Biochemist: What surface of the target does this binder cover?

Structural biologist: It covers a patch of strands and neighbouring loops on the ADP compounds hydrolase NudE. Every structure and outcome we discuss is computed, and none is measured.

Biochemist: The target sequence is: MSSFDSSSSSEQSPSEQSPADAQNGSQYLQKPQVLACQKVTRSRLFEVESLDLRFSNGEERTFERLTGSGRGAVMIVAMPDPQHVLMIREYAAGFEEYILSLPKGLVDPGEDIVTAANRELMEECGFGAHCIEPLSELSLAPNYMGHRMQVLLATDLYPKRLPGDEPEPLIVETHALEELPALLLREDFHEARAIAALYIARDKLRANDQHQDTPLL

The starting minibinder, 63 residues long, is: MVKEVEEEDKDGRVVLAFAVDDGDGTYLVMYFKEDDEGEFREKDAEIVDAEDLDDAIEEFINS

Here is the predicted structure of the unmutated complex.
Amino acid sequence: MSSFDSSSSSEQSPSEQSPADAQNGSQYLQKPQVLACQKVTRSRLFEVESLDLRFSNGEERTFERLTGSGRGAVMIVAMPDPQHVLMIREYAAGFEEYILSLPKGLVDPGEDIVTAANRELMEECGFGAHCIEPLSELSLAPNYMGHRMQVLLATDLYPKRLPGDEPEPLIVETHALEELPALLLREDFHEARAIAALYIARDKLRANDQHQDTPLL
Amino acid sequence: MVKEVEEEDKDGRVVLAFAVDDGDGTYLVMYFKEDDEGEFREKDAEIVDAEDLDDAIEEFINS
């Protein structure tokens, strides 16, 4: 495998001016060059890196980012029937409050996202799913972290519990997807990725249901 | 709150019912029966008020 000639020869043009390349109408954005990457500080869960970047126009800037384990994450929209979803209430240490959210967790080394989603669902809700499909990928704060979360839809549930590592049992609740606007009025329902995942799932299910048998034309 | 019930139906198959609270005194009840391979598949689900929960579960077990 040799992607040596990706035509990004701007890095191979010692006499080429970056502004001239932009003026020539080749308007594809080019990622800045990483000049240096340094670890600034580290705790058990978090690492801060400093990045020195050179943009294609020659401007240089220093950025900071949070890095973690480098593991992906999954969030599960688990549906016991076509109208309802399983949700959890869990203590959020950063908010010092219990919040209403979805089952979620990190992908283990070597684990595919479907297997990870089923494992987390079994750990947190006591159910597995016979059908799991990816719906979307979400970021949270891309200016500061490269963390990505896979949202998966889980249907055809079956009882199966795996031991989890939560300090206390999670509270599992069922809620109707059609009542999402009412859920948004709750003070404990404000996690952006859970809100997005639920609306993504509802909209995709509505699109599948409405368009398959619409008699209008 | 999840309430779990495990019983056998009239044919000796294991039946499970899981009643999941919506936080407002209504439950979504999921019903499972064991298949020939020992796996559970959801056979039905229904919304039930707390006062009707025991009767709904009993009716499924005997169906």
């Amino acid at each position: 495998m040799s992607s040596f000639d990706s035509s990004s020869s701007s890095e191979q043009s010692p006499s080429e001016q970056s502004p001239a390349d932009a003026q020539n109408g080749s308007q594809y954005l080019q990622k800045p060059q990483v000049l240096a990457c340094q670890k600034v500080t580290r705790s058990r869960l978090f690492e801060v890196e400093s990045l020195d970047l050179r943009f294609s126009n020659g401007e240089e800037r220093t950025f900071e980012r949070l890095t973690g384990s480098g593991r992906g994450a999954v969030m599960i929209v688990a549906m016991p029937d076509p109208q309802h979803v399983l949700m959890i209430r869990e203590y959020a240490a950063g908010f010092e409050e219990y919040i209403l959210s979805l089952p979620k967790g990190l992908v283990d080394p070597g684990e595919d996202i479907v297997t990870a989603a089923n494992r987390e669902l079994m750990e947190e809700c006591g159910f597995g799913a016979h059908c799991i499909e990816p719906l979307s990928e979400l970021s949270l704060a891309p200016n500061y972290m490269g963390h990505r979360m896979q949202v998966l839809l889980a249907t055809d549930l079956y009882p199966k519990r795996l031991p989890g590592d939560e300090p206390e049992p999670l509270i599992v609740e069922t809620h109707a997807l059609e009542e999402l606007p009412a859920l948004l009025l709750r003070e404990d329902f404000h996690e952006a990725r859970a809100i997005a995942a639920l609306y993504i799932a509802r909209d995709k299910l509505r699109a599948n249901d409405q368009h398959q048998d619409t008699p209008l034309l | 709150m999840v309430k779990e019930v495990e019983e056998e139906d009239k044919d000796g198959r294991v039946v499970l019912a899981f009643a999941v609270d919506d936080g407002d005194g209504t439950y979504l009840v999921m019903y499972f029966k064991e298949d020939d391979e020992g796996e559970f598949r959801e056979k039905d689900a229904e919304i039930v008020d707390a006062e009707d929960l025991d009767d709904a579960i009993e009716e499924f077990i005997n169906s």

Each round alters the parent, meaning the best design so far. Is R41P expected to increase the binder's affinity?

Structural biologist: No; a decrease is expected, so the parent stays. The binder's Arg41 sits in a loop, rests against target His130 and forms a salt bridge with target Asp156. Proline has no charge and restricts the backbone, either of which could matter, but the variant cannot be placed reliably on the target.

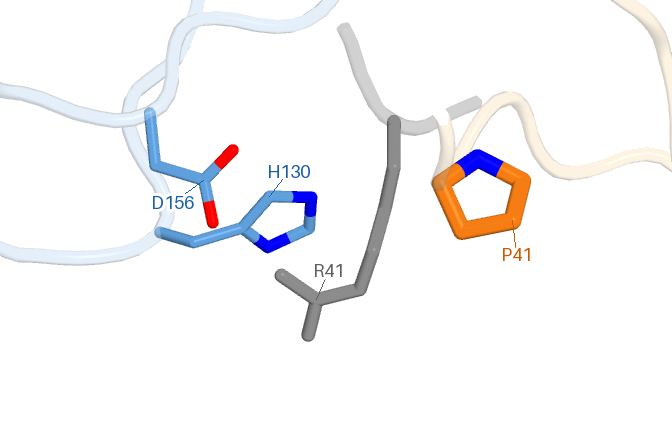
R41P near target His130 and Asp156, with the old side chain gray, the new one orange and target residues blue. Here and below, any dashes link polar atoms that lie close in one sampled model; a bond that most other predictions lack is treated as absent in the text.

Biochemist: After D22Y, does the binder bind more or less avidly?

Structural biologist: Less avidly, the prediction suggests, so Asp22 stays. On the binder's second strand, it only grazes target Glu173, Thr174 and His175. A bulky ring may be hard to accommodate there, though no dependable bound structure emerges to show it.

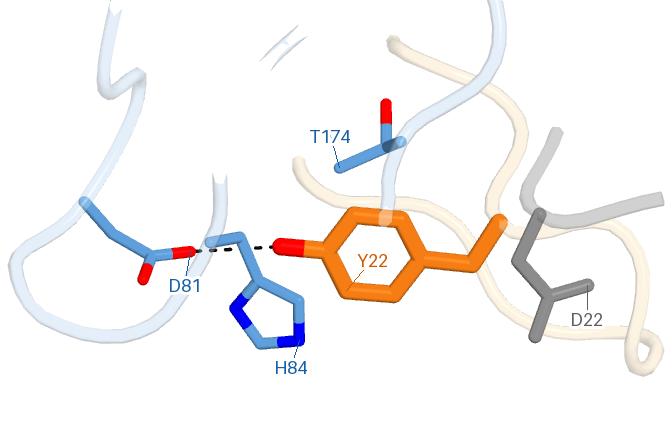
D22Y with target Asp81, His84 and Thr174.

Biochemist: Would V20F hurt the binder's grip?

Structural biologist: No, it is predicted to improve it, and this becomes the parent. Val20, on the same binder strand, touches target Val172, Glu173 and Thr174. Phenylalanine keeps those contacts and also reaches target Leu86 and Phe127, probably filling hydrophobic space that valine leaves open. Elsewhere, binder Met30 gains target Leu157, and binder Lys43 takes over the Asp156 salt bridge from Arg41, which also leaves His130.

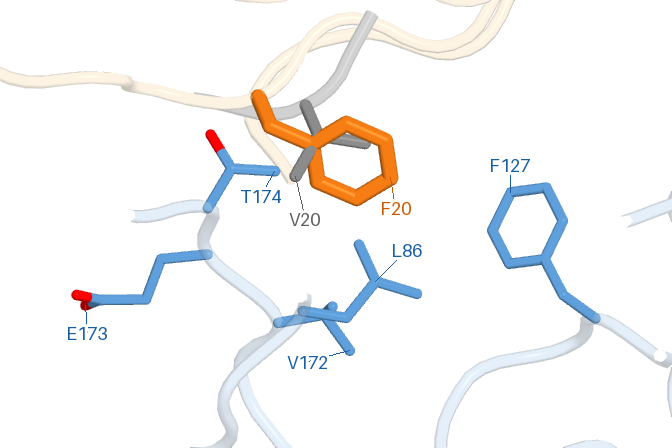
V20F with target Leu86, Phe127, Val172, Glu173 and Thr174.

Biochemist: Is F20Q expected to raise affinity?

Structural biologist: No; a large decrease is expected, and Phe20 stays. Glutamine's polar amide is presumably a poor substitute for a ring lying against target Leu86, Phe127 and Val172. Its own contacts are uncertain, because the variant has no convincing placement.

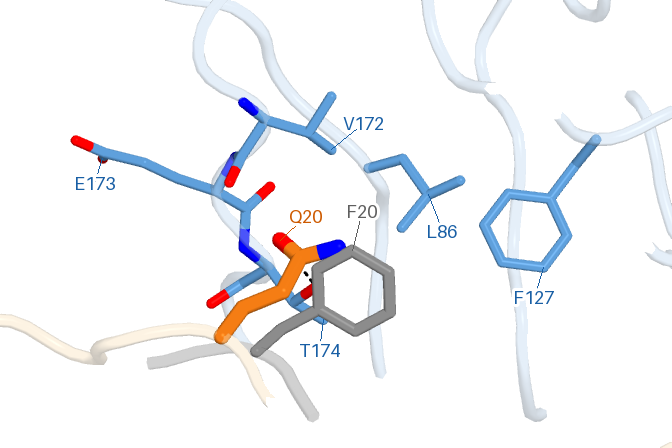
F20Q with target Leu86, Phe127, Val172, Glu173 and Thr174.

Biochemist: After Y27L/D44S, is binding more or less avid?

Structural biologist: More avid, by prediction, so both replacements are carried forward. These positions, on the binder's third and fourth strands, make no lasting target contact before or after. Binder Asp22 now settles against target Thr174, but the contacts don't really explain the gain, and neither replacement can be credited alone.

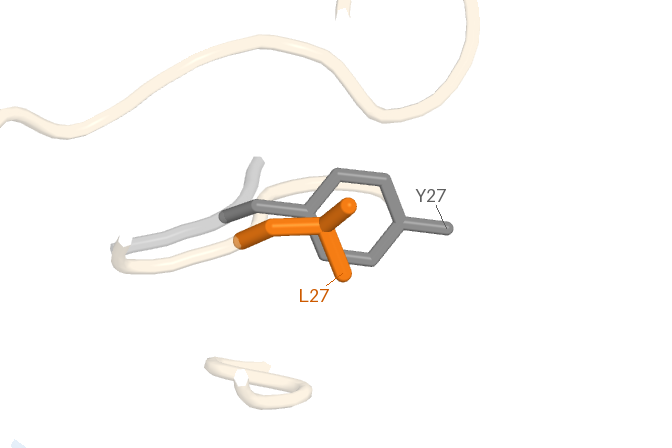
Y27L, with no target residue near enough to draw.

Biochemist: Would I47V loosen the grip?

Structural biologist: No, the modelled grip improves, and Val47 joins the parent. Ile47, on the binder's fourth strand, leans on target His84, whereas the shorter valine hardly reaches it. Binder Asp21 also ends up near the similarly charged target Glu173. Neither change accounts for the improvement.

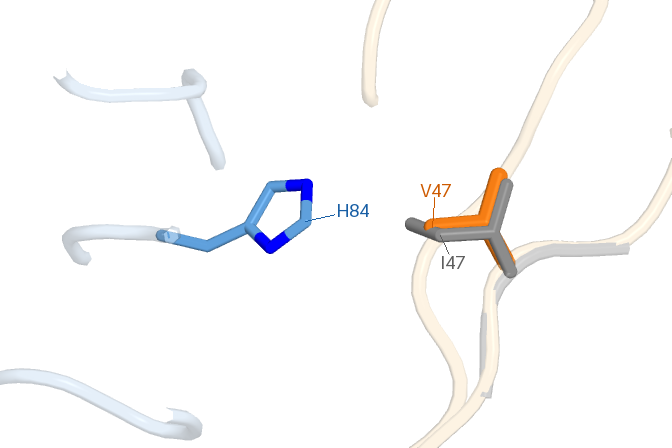
I47V beside target His84.

Biochemist: Should we expect higher affinity from F18Y/L28F?

Structural biologist: No; a decrease is expected, and the parent stands. On the binder's second strand, Tyr18 touches target Phe127 and Pro159 just as phenylalanine does. On its third, Phe28 keeps leucine's contacts with target Pro80, His84 and Thr174 and adds Asp81. Meanwhile, binder Asp22 loses a hydrogen bond to His84 and its packing against Thr174. A hydroxyl in a nonpolar patch or crowding by the larger residue could be responsible; this round cannot separate them.

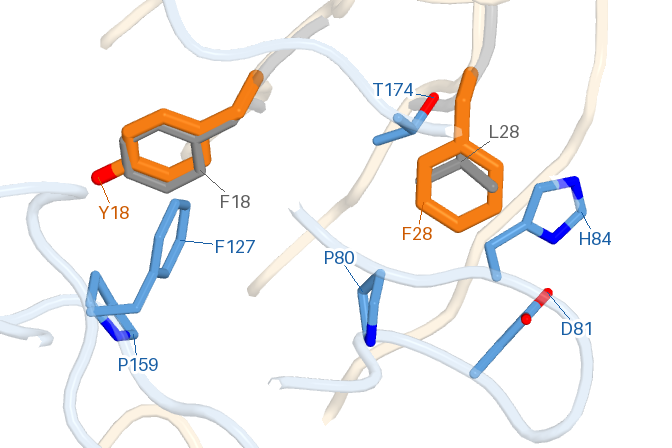
F18Y/L28F with target Pro80, Asp81, His84, Phe127, Pro159 and Thr174.

Biochemist: Does D21N make binding more or less avid?

Structural biologist: Apparently neither; predicted binding is about the same, so Asp21 remains. This second-strand binder residue shares a backbone-to-backbone hydrogen bond with target Thr174. Asparagine preserves it, adds another hydrogen bond to Thr174 and removes the like-charge pairing with target Glu173. That suggests the backbone matters more here than the charge.

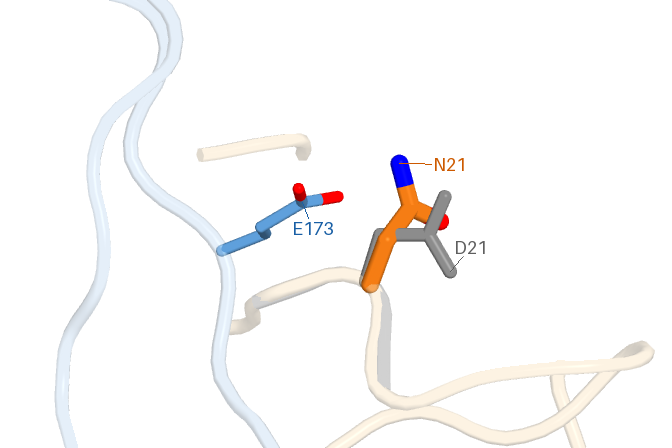
D21N beside target Glu173.

Biochemist: Would L16E/D22T hurt the grip?

Structural biologist: Yes, it is predicted to weaken binding greatly, and neither replacement is kept. On the binder's second strand, Glu16 still touches target Pro159, as leucine does. Thr22 gives up aspartate's hydrogen bonds to target His84 and Thr174, only brushing Thr174 and His175. Binder Phe20 loses target Glu173, although binder Asp21 gains a hydrogen bond to Thr174. The lost bonds may contribute, as may the new negative charge at position 16.

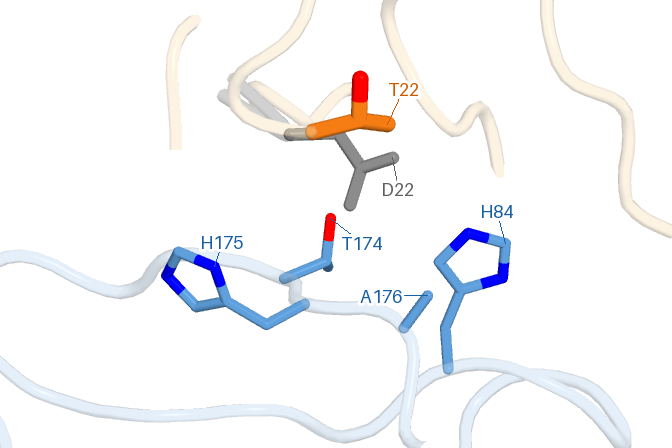
D22T with target His84, Thr174, His175 and Ala176.

Biochemist: Is A45T expected to increase affinity?

Structural biologist: Yes, an increase is expected, making this the parent. Ala45, on the binder's fourth strand, scarcely reaches the target loop carrying Pro80 and Asp81. Threonine fits against both and hydrogen-bonds to Asp81. Having both a methyl and a hydroxyl probably suits this mixed surface, even though binder Asp22 loses its bond to target His84.

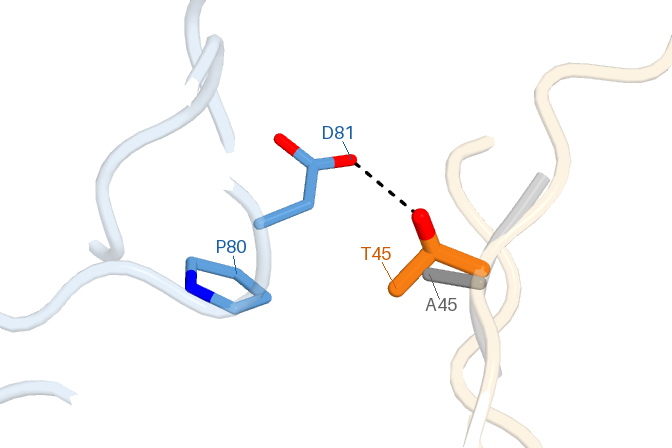
A45T with target Pro80 and Asp81.

Biochemist: After F32L, does it bind more or less avidly?

Structural biologist: Less avidly, as modelled, so Phe32 stays. From the binder's third strand, its ring lies against target Phe127, Leu157, Tyr158 and Pro159. Leucine loses Phe127 and only skims the others. Binder Met30 also loses Leu157, and binder Phe40 loses Pro159, so the ring appears to support a whole hydrophobic cluster.

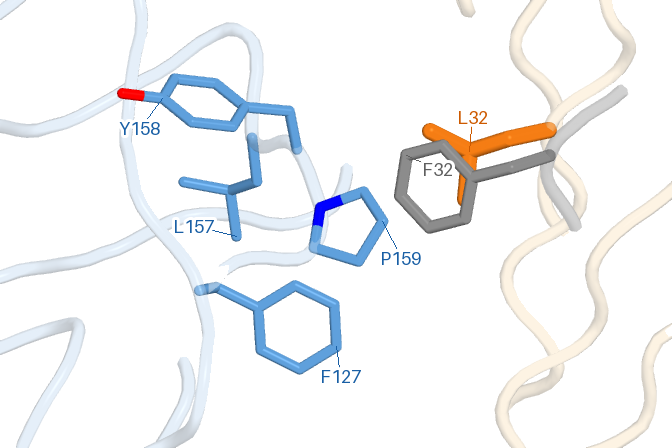
F32L with target Phe127, Leu157, Tyr158 and Pro159.

Biochemist: Would D22T alone hurt the grip?

Structural biologist: Yes, weaker binding is predicted, and the parent is unchanged. Binder Asp22 rests against target Thr174 and hydrogen-bonds to it. Threonine trades that for a backbone hydrogen bond with target His175, apparently a poor exchange, and binder Thr45 slips off target Pro80. The drop is smaller than with L16E/D22T, hinting that Glu16 carries its own cost, although the parents differ.

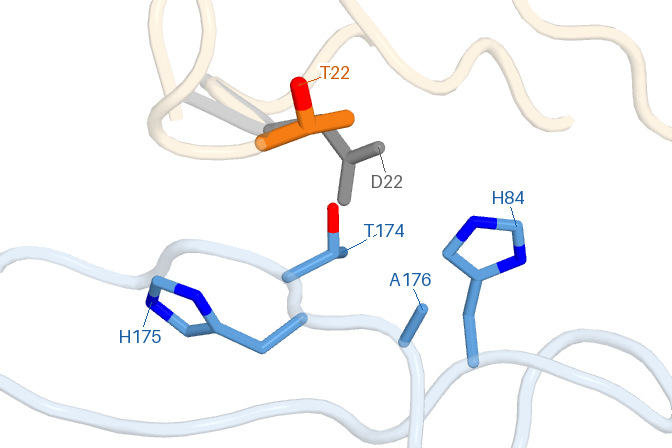
D22T with target His84, Thr174, His175 and Ala176.

Biochemist: Is F18L/F20T expected to raise affinity?

Structural biologist: No; a large decrease is expected, so both rings stay. Binder Leu18 keeps target Phe127 but loses Pro159. Binder Thr20 hydrogen-bonds to target Thr174 in place of phenylalanine's broad packing. Binder Met1 gains Phe127 but loses its backbone bond with target Val172, and binder Asp22 loses its bond to Thr174. Reduced hydrophobic contact is the likely cause, consistent with F20Q, but each replacement's share is unknown.

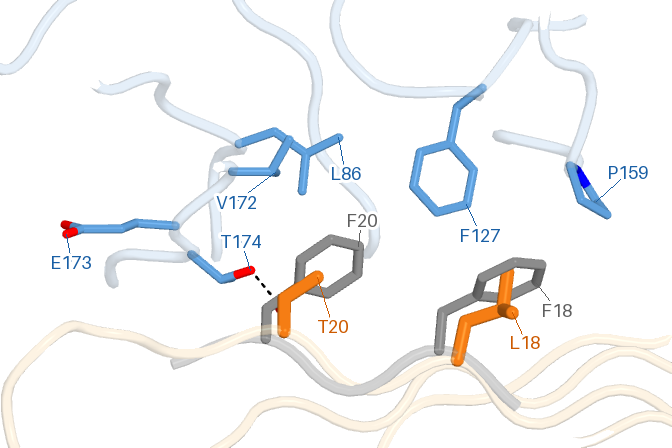
F18L/F20T with target Leu86, Phe127, Pro159, Val172, Glu173 and Thr174.

Biochemist: After D22R/L28F, is binding more or less avid?

Structural biologist: Less avid in the prediction, so neither is adopted. Binder Arg22 loses aspartate's hold on target Thr174 and makes only glancing contacts there and with His84, His175, Ala176 and Glu179. Binder Phe28 again adds target Asp81, while binder Phe20 loses target Leu86 and Glu173. The larger side chains may disturb their neighbours' fit, though neither is tested alone.

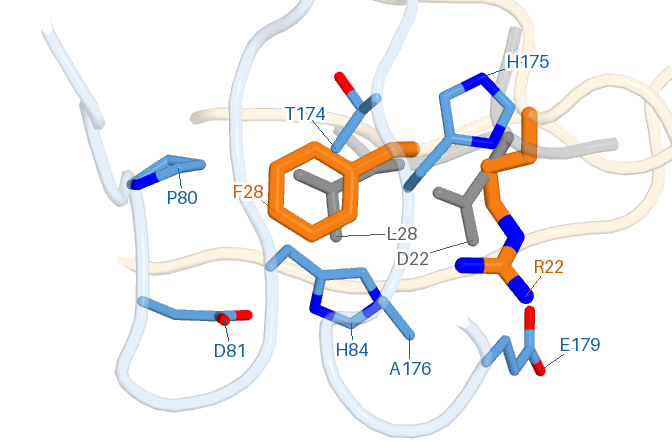
D22R/L28F with target Pro80, Asp81, His84, Thr174, His175, Ala176 and Glu179.

Biochemist: Would L16K hurt the grip?

Structural biologist: No, predicted binding holds steady, and the parent keeps Leu16. Lysine also touches target Pro159, plausibly through the hydrocarbon part of its side chain. Glutamate keeps that contact too, so any difference between those two may come from charge.

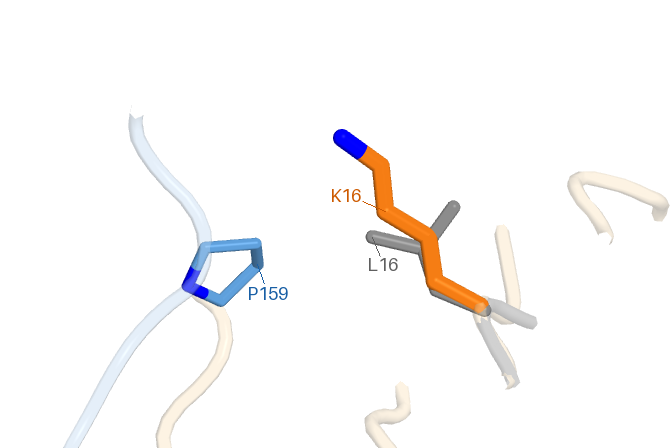
L16K beside target Pro159.

Biochemist: Which design comes out best overall?

Structural biologist: The one carrying V20F/Y27L/D44S/A45T/I47V. It is predicted to bind far better than the start, with a confidently modelled interface. Its sequence is: MVKEVEEEDKDGRVVLAFAFDDGDGTLLVMYFKEDDEGEFREKSTEVVDAEDLDDAIEEFINS

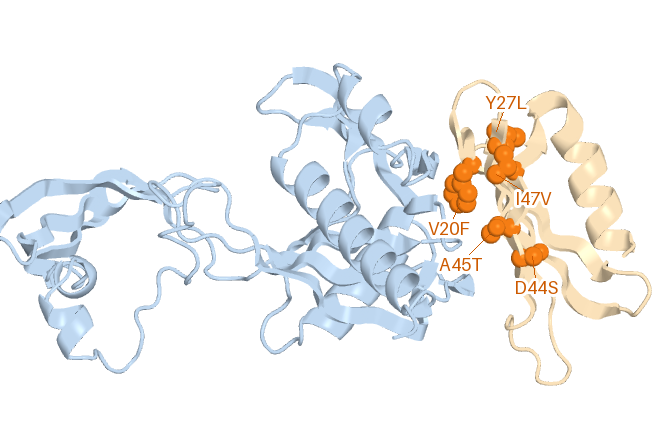
The whole final complex, with the target pale blue, the binder pale orange and side chains that differ from the start as orange spheres.

Biochemist: So what does this target want from a binder?

Structural biologist: The predictions favor aromatic rings over its hydrophobic patch: binder Phe20 against target Leu86, Phe127 and Val172, and binder Phe32 against target Phe127, Leu157, Tyr158 and Pro159. The binder's Phe18, Leu28 and Met30 extend that packing. Around it, they favor small polar side chains, with binder Asp22 bonding to target Thr174 and binder Thr45 to target Asp81. Binder positions 1 and 21 supply backbone hydrogen bonds, and Lys43 pairs with target Asp156.

On the binder, Val47 and the Leu27/Ser44 pair are favored for unclear reasons, while Lys16 and Asn21 are tolerated. The predictions disfavor small or polar residues at 20, leucine at 32, proline at 41, and tyrosine or threonine at 22. Glu16, Tyr18, Leu18, Arg22 and Phe28 also warrant caution, though the evidence against them comes only from paired replacements.